# Nanobody mutations against a PhnA N-terminal domain

The target is a bacterial PhnA protein N-terminal proteobacterial domain-containing protein.

Target sequence: MAKGREKHQARLDAIGLLGKDLARRADKKCELCEGKGDLRPYDTAPDEEPSLDTIALFCADCRARLDGRDDPPETLRFLEIAIWNEHPPVQSSARTLIRRVDAPWARAALDML

Starting nanobody, numbered sequentially along the chain: QVQLVESGGGLVQAGASLRLSCAASGSLVGSINSIFGWYRQAPGKQRELVAAISGGTDNTNYADSVKGRFTISRDRAKNMVYLQMNSLKPEDTAVYYCNFKVLIGRYIKSSWGQGTQVTVSS

The two are predicted to dock like this:
Amino acid sequence: MAKGREKHQARLDAIGLLGKDLARRADKKCELCEGKGDLRPYDTAPDEEPSLDTIALFCADCRARLDGRDDPPETLRFLEIAIWNEHPPVQSSARTLIRRVDAPWARAALDML
Amino acid sequence: QVQLVESGGGLVQAGASLRLSCAASGSLVGSINSIFGWYRQAPGKQRELVAAISGGTDNTNYADSVKGRFTISRDRAKNMVYLQMNSLKPEDTAVYYCNFKVLIGRYIKSSWGQGTQVTVSS
């Protein structure tokens, strides 16, 4: 529907207005893994107003991981730290990812929560 | 490199209090994408997390066995991390280790202290 498309574009525009604040918070790095490749805002709470409490800056790899790409557990050790991140969209994303990891280190990290 | 030095361990009676200190030094100690932890290891047991504090917000978490009795805290100006241990039990007897984990690029660098002995007699 045309109304749904306009609502989607308005949301993208609102997210775009956060860009400078997101880059500053993230220190121009992926907020999950500190990688620098193709950083883009990621919408972790589509049912809420876009804000620094719902939007995070993630690299292409971390966006792909959240979208279902199955990466080797040994490449995901950064999640041990990220599950403690102070920013809700980063913390929730990290916790989502680590629960998918079948490895002793991930189970140990989850036991600490 | 991050160096960690624990102090404050000792022999105490059940019900007593102790405060452990961890002096942290090194260029990465101030990183927001980091975590300090206190771990403990009793003879014949695996090392277990006791308490943790995030580098960014000072958010804390505790093992169930110590909730309400232990408090982790941080003095950022002095680069100190503390574990206040109240209502100590013989079961708390262990070597206590300070740990620092920091995210560097895509992997974690982990640093450990030498450990400090805590013995709680009945």
């Amino acid at each position: 529907m045309a109304k749904g498309r306009e609502k989607h574009q308005a949301r993208l525009d609102a997210i775009g207005l956060l860009g400078k604040d997101l880059a500053r918070r993230a220190d121009k790095k992926c907020e999950l893994c500190e990688g620098k490749g193709d950083l883009r805002p990621y919408d972790t709470a589509p049912d809420e107003e876009p804000s620094l409490d719902t939007i995070a800056l993630f690299c292409a790899d971390c966006r792909a991981r959240l979208d279902g790409r199955d990466d080797p557990p040994e490449t995901l050790r950064f999640l041990e730290i990220a599950i403690w991140n102070e920013h809700p969209p980063v913390q929730s994303s990290a916790r989502t990812l680590i629960r998918r990891v079948d490895a002793p280190w991930a189970r140990a990290a989850l036991d600490m929560l | 490199q991050v160096q960690l030095v624990e102090s404050g361990g000792g022999l105490v009676q059940a019900g007593a209090s102790l405060r452990l200190s961890c002096a942290a030094s090194g260029s990465l100690v101030g990183s927001i994408n980091s975590i300090f932890g206190w771990y403990r290891q009793a003879p014949g047991k695996q090392r277990e997390l006791v308490a943790a504090i995030s580098g960014g917000t000072d958010n804390t978490n505790y093992a169930d066995s110590v909730k309400g009795r232990f408090t982790i805290s941080r003095d950022r100006a002095k680069n100190m991390v503390y574990l206040q241990m109240n209502s100590l039990k013989p079961e708390d007897t262990a070597v206590y280790y300070c740990n620092f984990k920091v995210l560097i690029g895509r992997y974690i660098k982990s640093s450990w202290g030498q450990g400090t002995q805590v013995t709680v007699s009945s």

Every structure and effect described here is a prediction, and none rests on a binding measurement.

## The binder's three loops

Step 1 introduces T60P/N61D in CDR2, giving a poorer predicted binder than the starting design, which serves as the reference. Proline restricts the backbone and aspartate adds a negative charge, but neither design has a reliable placement on the target, so no contact explains the difference.

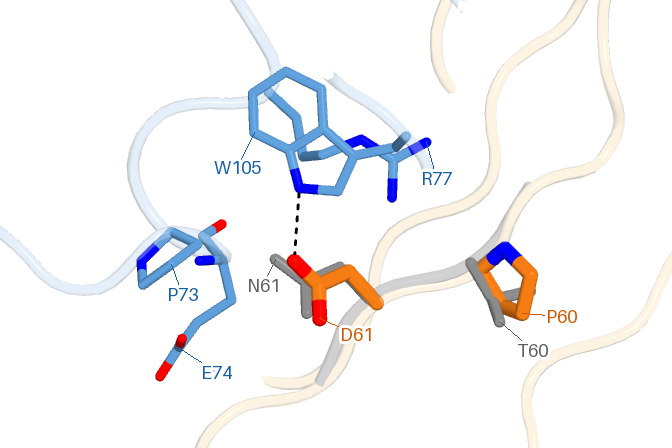
Binder T60P/N61D overlaid near target P73, E74, R77 and W105, with old side chains in gray, new ones in orange and target residues in blue. These views use one predicted model apiece and draw its polar contacts as dashes; a bond that most other predictions lack is treated as absent in the text.

Step 2, I35F/L103T, is predicted to destabilize the complex. It puts an aromatic ring in CDR1 and a small polar side chain in CDR3. The binding geometry remains uncertain, so the cause cannot be traced, and the reference stands.

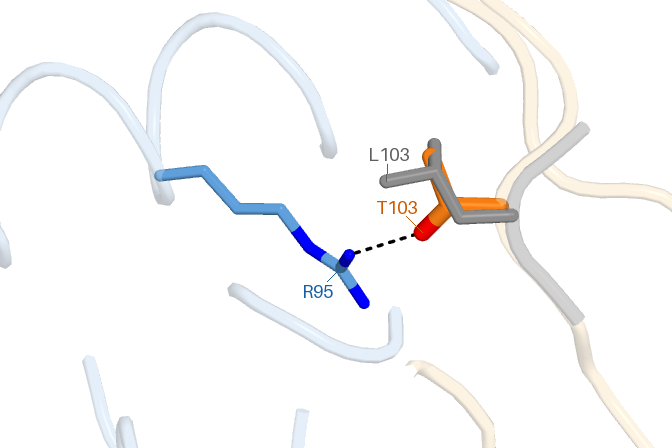
Overlay of binder L103T near target R95.

With G105N in CDR3, step 3, the modelled interaction gets much stronger. The nanobody now has a well-defined position, although N105 itself only grazes target C33, E34 and G35. Asparagine is less flexible than glycine, so it may favor a loop shape that presents the neighboring binder residues to the target. This design becomes the reference.

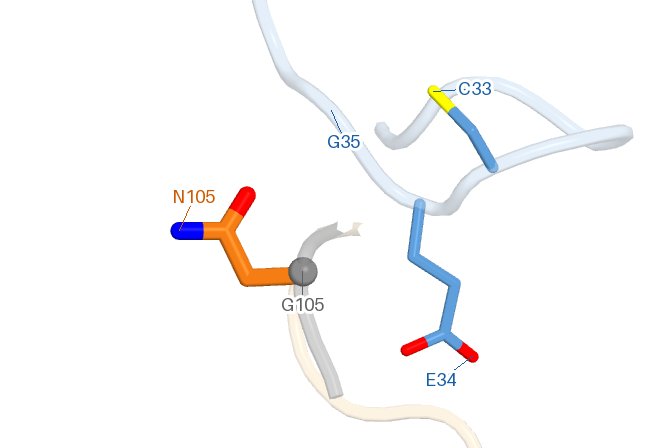
Binder G105N beside target C33, E34 and G35.

## Around target C33 and W84

Step 4 combines S54G/R106D and yields a far poorer predicted binder. In the reference, S54 in CDR2 rests against target W84, while R106 in CDR3 packs against target C33 and shares a backbone-to-backbone hydrogen bond with it. The variant has no dependable placement. Either the loss of the serine side chain or a new negative charge in the vicinity of target E34 could be responsible, and neither mutation is kept.

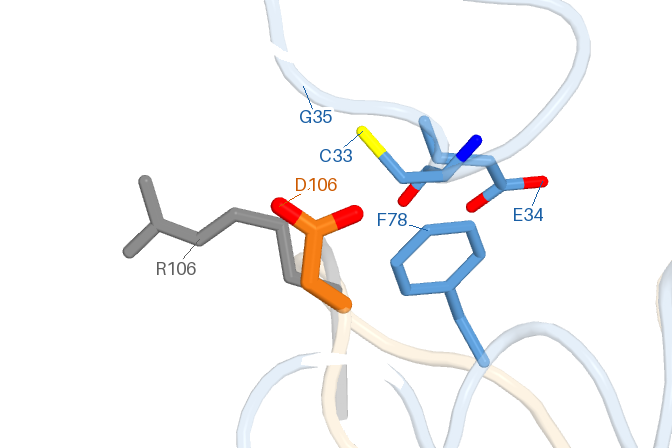
Overlay of binder R106D with target C33, E34, G35 and F78.

N61V/L103Q, step 5, is predicted to destabilize the complex severely. Binder N61 in the reference lies against target W84, M112 and L113 and hydrogen bonds to the M112 backbone. Binder L103 nestles among target C33, E34, F78 and I81. Valine cannot form a side-chain hydrogen bond, and glutamine brings a polar amide to a largely nonpolar site, so either could explain why a clear binding mode disappears. The pair is dropped.

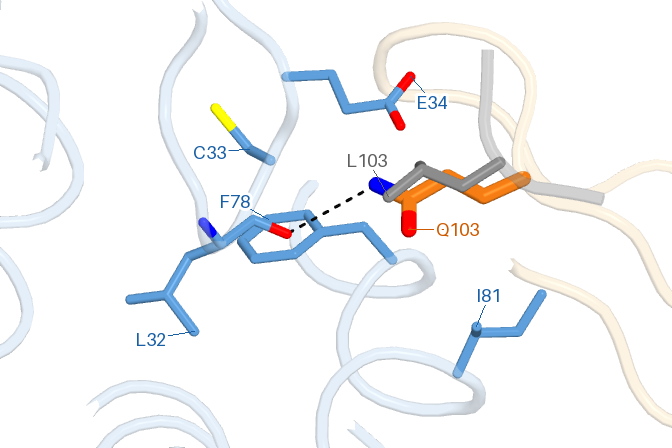
Binder L103Q among target L32, C33, E34, F78 and I81.

In step 6, K101L/R106H in CDR3 makes the modelled interaction much weaker. The contacts do not explain this: L101 packs against target I81, which the lysine only brushed, and H106 retains both the packing and the backbone hydrogen bond with target C33. The pair does replace two positively charged side chains facing a surface that includes target E34 and E80, so lost electrostatic attraction is one possibility. The reference is unchanged.

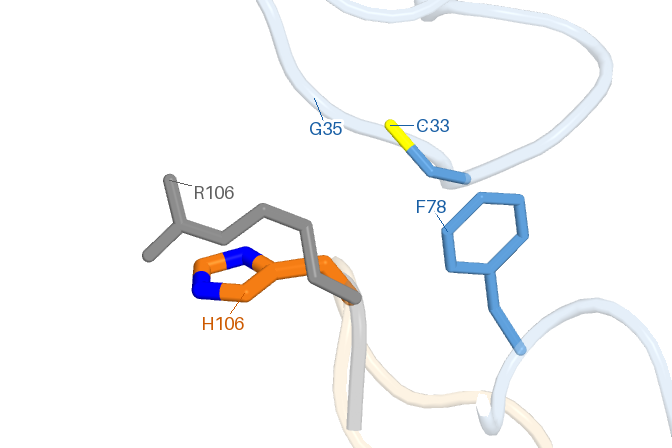
Binder R106H with target C33, G35 and F78.

## The target helix and its flanking loops

Step 7, I35V/I108V, produces a better predicted binder. Each side chain loses one carbon while remaining hydrophobic and branched. V35 in CDR1 keeps the isoleucine's packing against target I81 and W84, and position 108 in CDR3 moves from target F78 and I81 to R77. Elsewhere, binder N61 loses its contact with target L113. Smaller residues may let the loops settle more comfortably on the helix, though the contacts show no obvious gain. Both valines enter the reference.

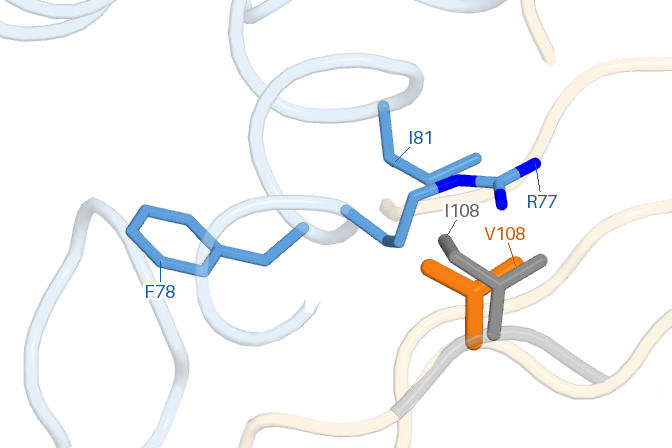
Binder I108V against target R77, F78 and I81.

For T60I/K101E, step 8, the modelled interaction weakens sharply and the nanobody no longer docks convincingly. Both original residues are peripheral, with T60 skimming target W84 and K101 skimming target E80 and I81. A glutamate beside E80 plausibly turns attraction into repulsion, although the isoleucine may also contribute. Both mutations are discarded.

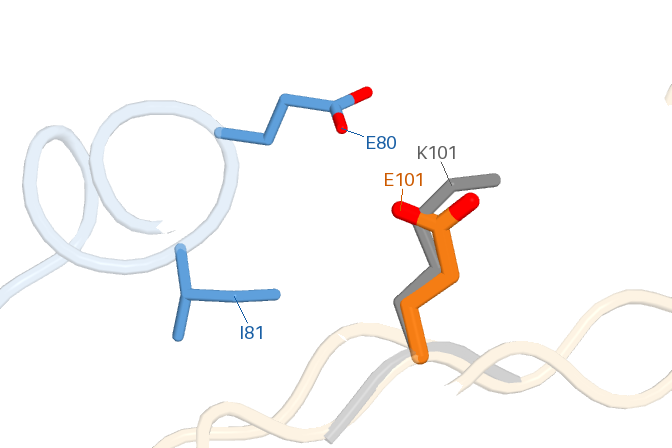
Overlay of binder K101E with target E80 and I81.

Step 9 brings S31R/K109Y, which is predicted to stabilize the complex. S31 in CDR1 had no persistent partner, and the new arginine sits near target K29, a like charge that would ordinarily be unfavorable. Position 109 in CDR3 makes no lasting target contact as either lysine or tyrosine. These contacts leave the gain unexplained, and the pair is carried forward together.

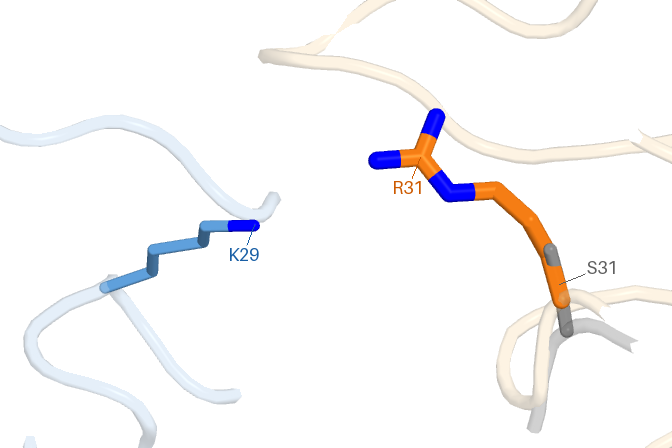
Binder S31R near target K29.

T57K/L103M, step 10, leaves predicted binding about the same. K57 in CDR2 packs against target E86 as threonine did, without forming a salt bridge. M103 keeps the leucine's partners and also reaches target L32 and A82. Elsewhere, binder N105 gains a backbone hydrogen bond to target E34 and binder V108 picks up target I81, while binder R106 loses target G35. A flexible hydrophobic side chain seems acceptable at 103, but with no net benefit the reference stays.

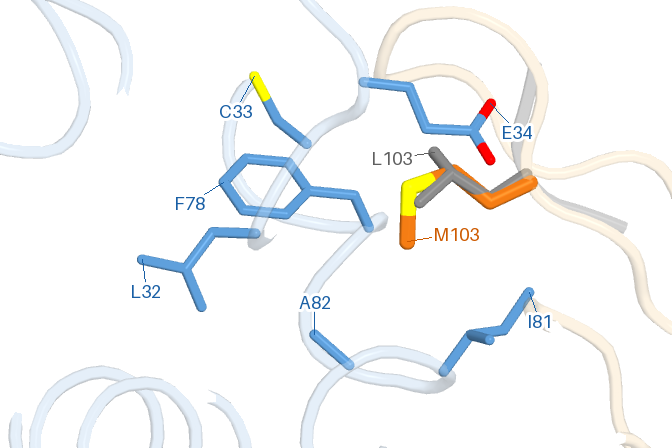
Binder L103M among target L32, C33, E34, F78, I81 and A82.

Step 11 tries R31P/L103F, and the result is a much poorer predicted binder with no settled position. Proline removes the positive charge near target K29 and constrains CDR1. Phenylalanine is hydrophobic, but its rigid ring may not fit where leucine lies among target C33, E34, F78 and I81. The two effects cannot be separated, and neither mutation is retained.

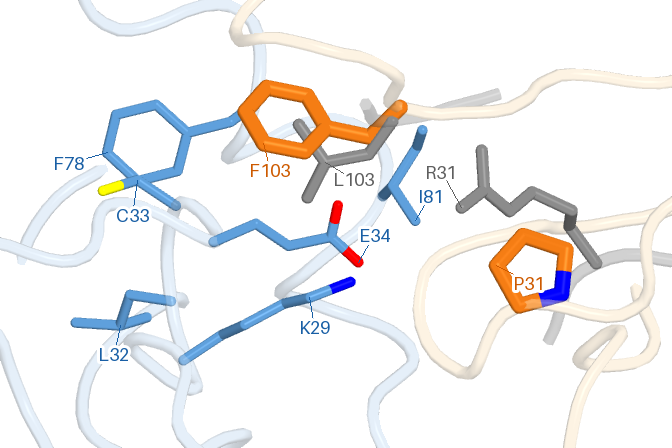
Binder R31P/L103F with target K29, L32, C33, E34, F78 and I81.

In step 12, the CDR1 pair S34L/V35T is predicted to destabilize the complex greatly. Binder L34 touches target I81 as faintly as serine did, whereas T35 gives up valine's packing on target I81 and W84 for a glancing contact with W84. Binder A52 also loses W84, and binder L103 loses I81. Threonine's hydroxyl probably suits this nonpolar patch poorly, though the larger leucine could also disturb the fit. The reference holds.

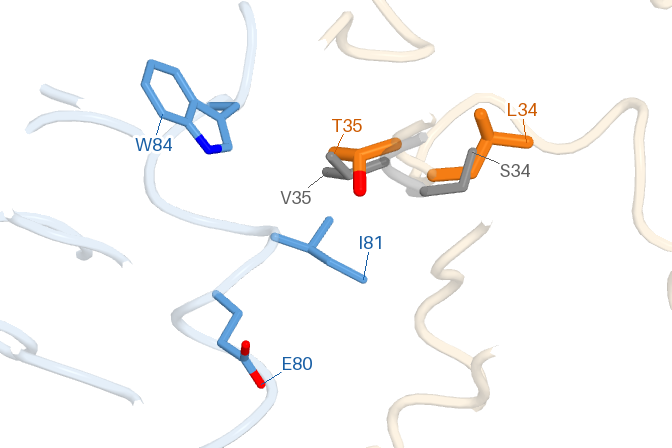
Binder S34L/V35T facing target E80, I81 and W84.

With T57D/N59A in CDR2, step 13, the modelled interaction gets stronger. D57 still packs against target E86, now bringing like charges together, and A59 only brushes target W84 where asparagine packed against it. Neither local change accounts for the improvement. Across the interface, binder R31 forms a salt bridge with target E34 in this design, which may reflect a small shift in how the nanobody sits. This variant becomes the reference.

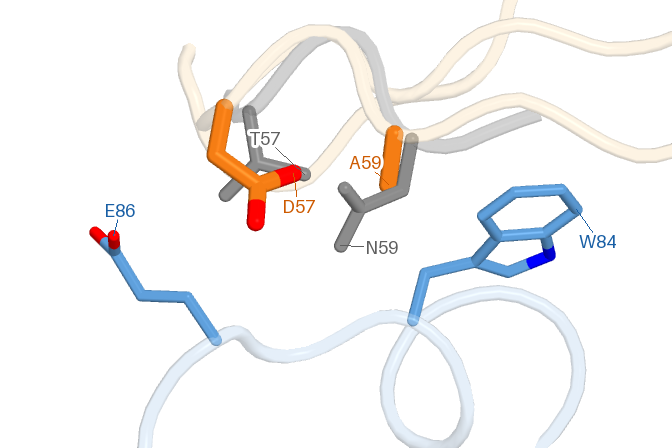
Binder T57D/N59A beside target W84 and E86.

## CDR3 and CDR1 near target E34 and I81

Step 14, L103Y/N105G, gives a far poorer predicted binder that lacks a reliable placement. Tyrosine puts a bulky ring and a hydroxyl into the leucine's site by target F78 and I81. Glycine removes the asparagine's light contact with target C33, E34 and G35 and reverses step 3. That reversal might be enough by itself, so the loss cannot be assigned to tyrosine. The pair is set aside.

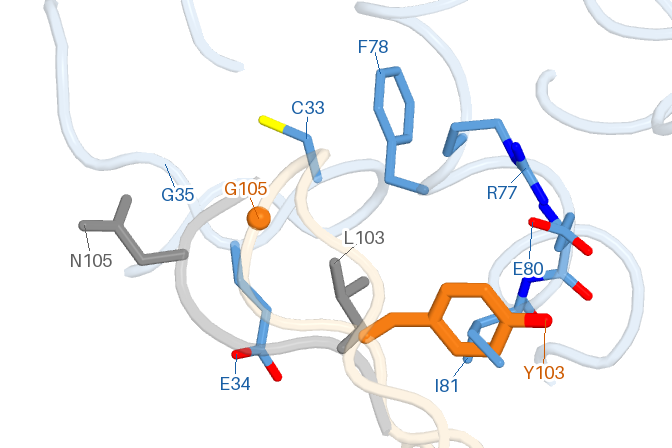
Overlay of binder L103Y/N105G with target C33, E34, G35, R77, F78, E80 and I81.

R31E/K101D, step 15, is predicted to destabilize the complex strongly, leaving the binding geometry unresolved. Reversing the charge at 31 could relieve repulsion from target K29, but it sacrifices the salt bridge with target E34. Aspartate at 101 places another acid where lysine approached target E80. The result is consistent with these binder positions preferring positive charge, and the reference keeps both basic residues.

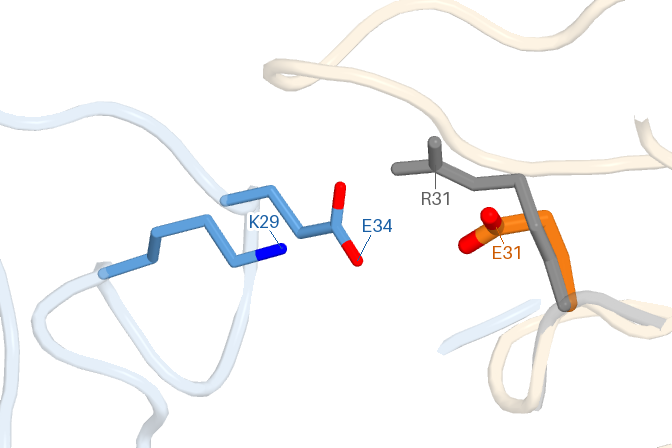
Overlay of binder R31E with target K29 and E34.

Step 16 makes the single mutation R106K, and the modelled interaction is essentially unchanged. Lysine preserves the backbone hydrogen bond with target C33 and the packing against target C33 and G35, while binder N105 gains a backbone hydrogen bond to target E34. Arginine's guanidinium group therefore appears dispensable when another long, positive side chain replaces it. The reference retains R106.

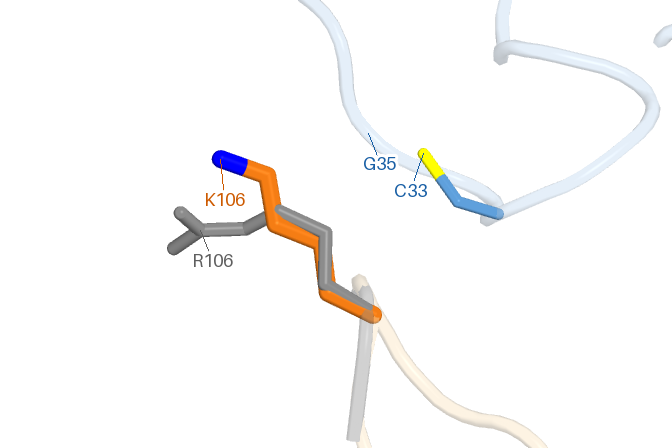
Binder R106K against target C33 and G35.

With L103A, step 17, the modelled interaction becomes much weaker. Leucine's packing against target C33, E34, F78 and I81 dwindles to faint contacts with the last three, and binder R106 loses its packing on target G35. Because this mutation is made alone, it shows directly that the prediction depends on side chain 103. Alanine's methyl group is presumably too small to fill the space between the target's loop and helix, and leucine stays.

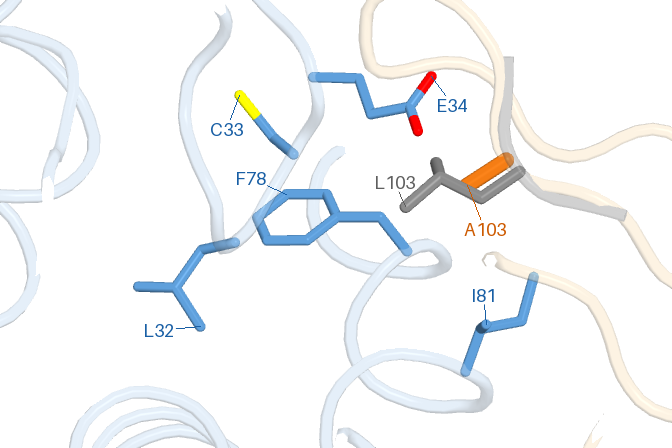
Binder L103A among target L32, C33, E34, F78 and I81.

Step 18, R31K/V35E, makes a much poorer predicted binder, with no well-defined position on the target. Lysine keeps the charge at 31, although it may not reproduce arginine's salt bridge with target E34. Glutamate puts a charge where valine packs against target I81 and W84. Burying that charge seems the likelier problem, but the mutations are not tested separately. Neither is adopted.

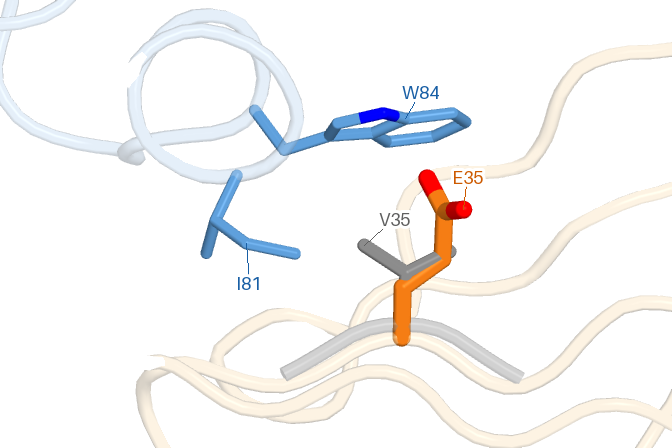
Overlay of binder V35E with target I81 and W84.

## The whole interface

The best design overall comes from step 13 and carries S31R/I35V/T57D/N59A/G105N/I108V/K109Y. It is a far better predicted binder than the starting nanobody, and its interface is modelled with confidence.

Final sequence: QVQLVESGGGLVQAGASLRLSCAASGSLVGRINSVFGWYRQAPGKQRELVAAISGGDDATNYADSVKGRFTISRDRAKNMVYLQMNSLKPEDTAVYYCNFKVLINRYVYSSWGQGTQVTVSS

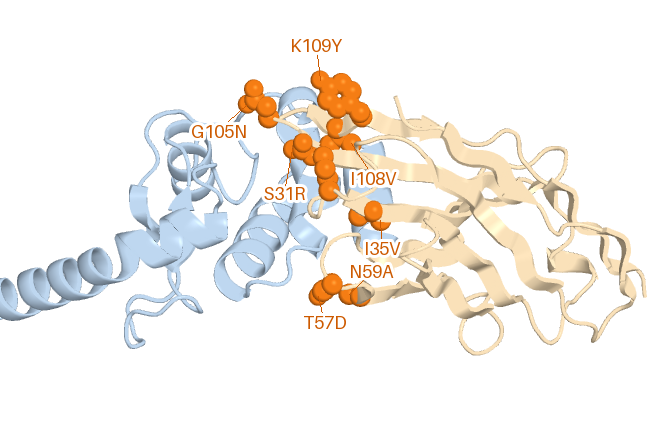
The whole final complex, with the target in pale blue, the binder in pale orange and side chains that differ from the start as orange spheres.

The predictions favor nonpolar packing on the target helix around F78, I81 and W84. Binder position 103 wants a medium-sized aliphatic side chain, with leucine retained and methionine apparently tolerated. Alanine is expected to weaken binding greatly, and polar or aromatic replacements appear only in poorer pairs. Valine suits binder positions 35 and 108, which both meet target I81 in the final design, while polar residues at 35 are best avoided. Binder A52, S54 and N61 also cover target W84. Framework L49 joins N61 against target M112, where the asparagine supplies a hydrogen bond.

Along the target's C33 to G35 loop, the predictions favor asparagine over glycine at binder position 105, and arginine or lysine at 106, whose backbone bonds to C33. Target E34 takes a hydrogen bond from binder N33 and a salt bridge from binder R31. Binder position 57, beside target E86, seems to tolerate either charge. Acidic residues at binder positions 31, 101 and 106 look unfavorable, although each is tested only alongside another mutation.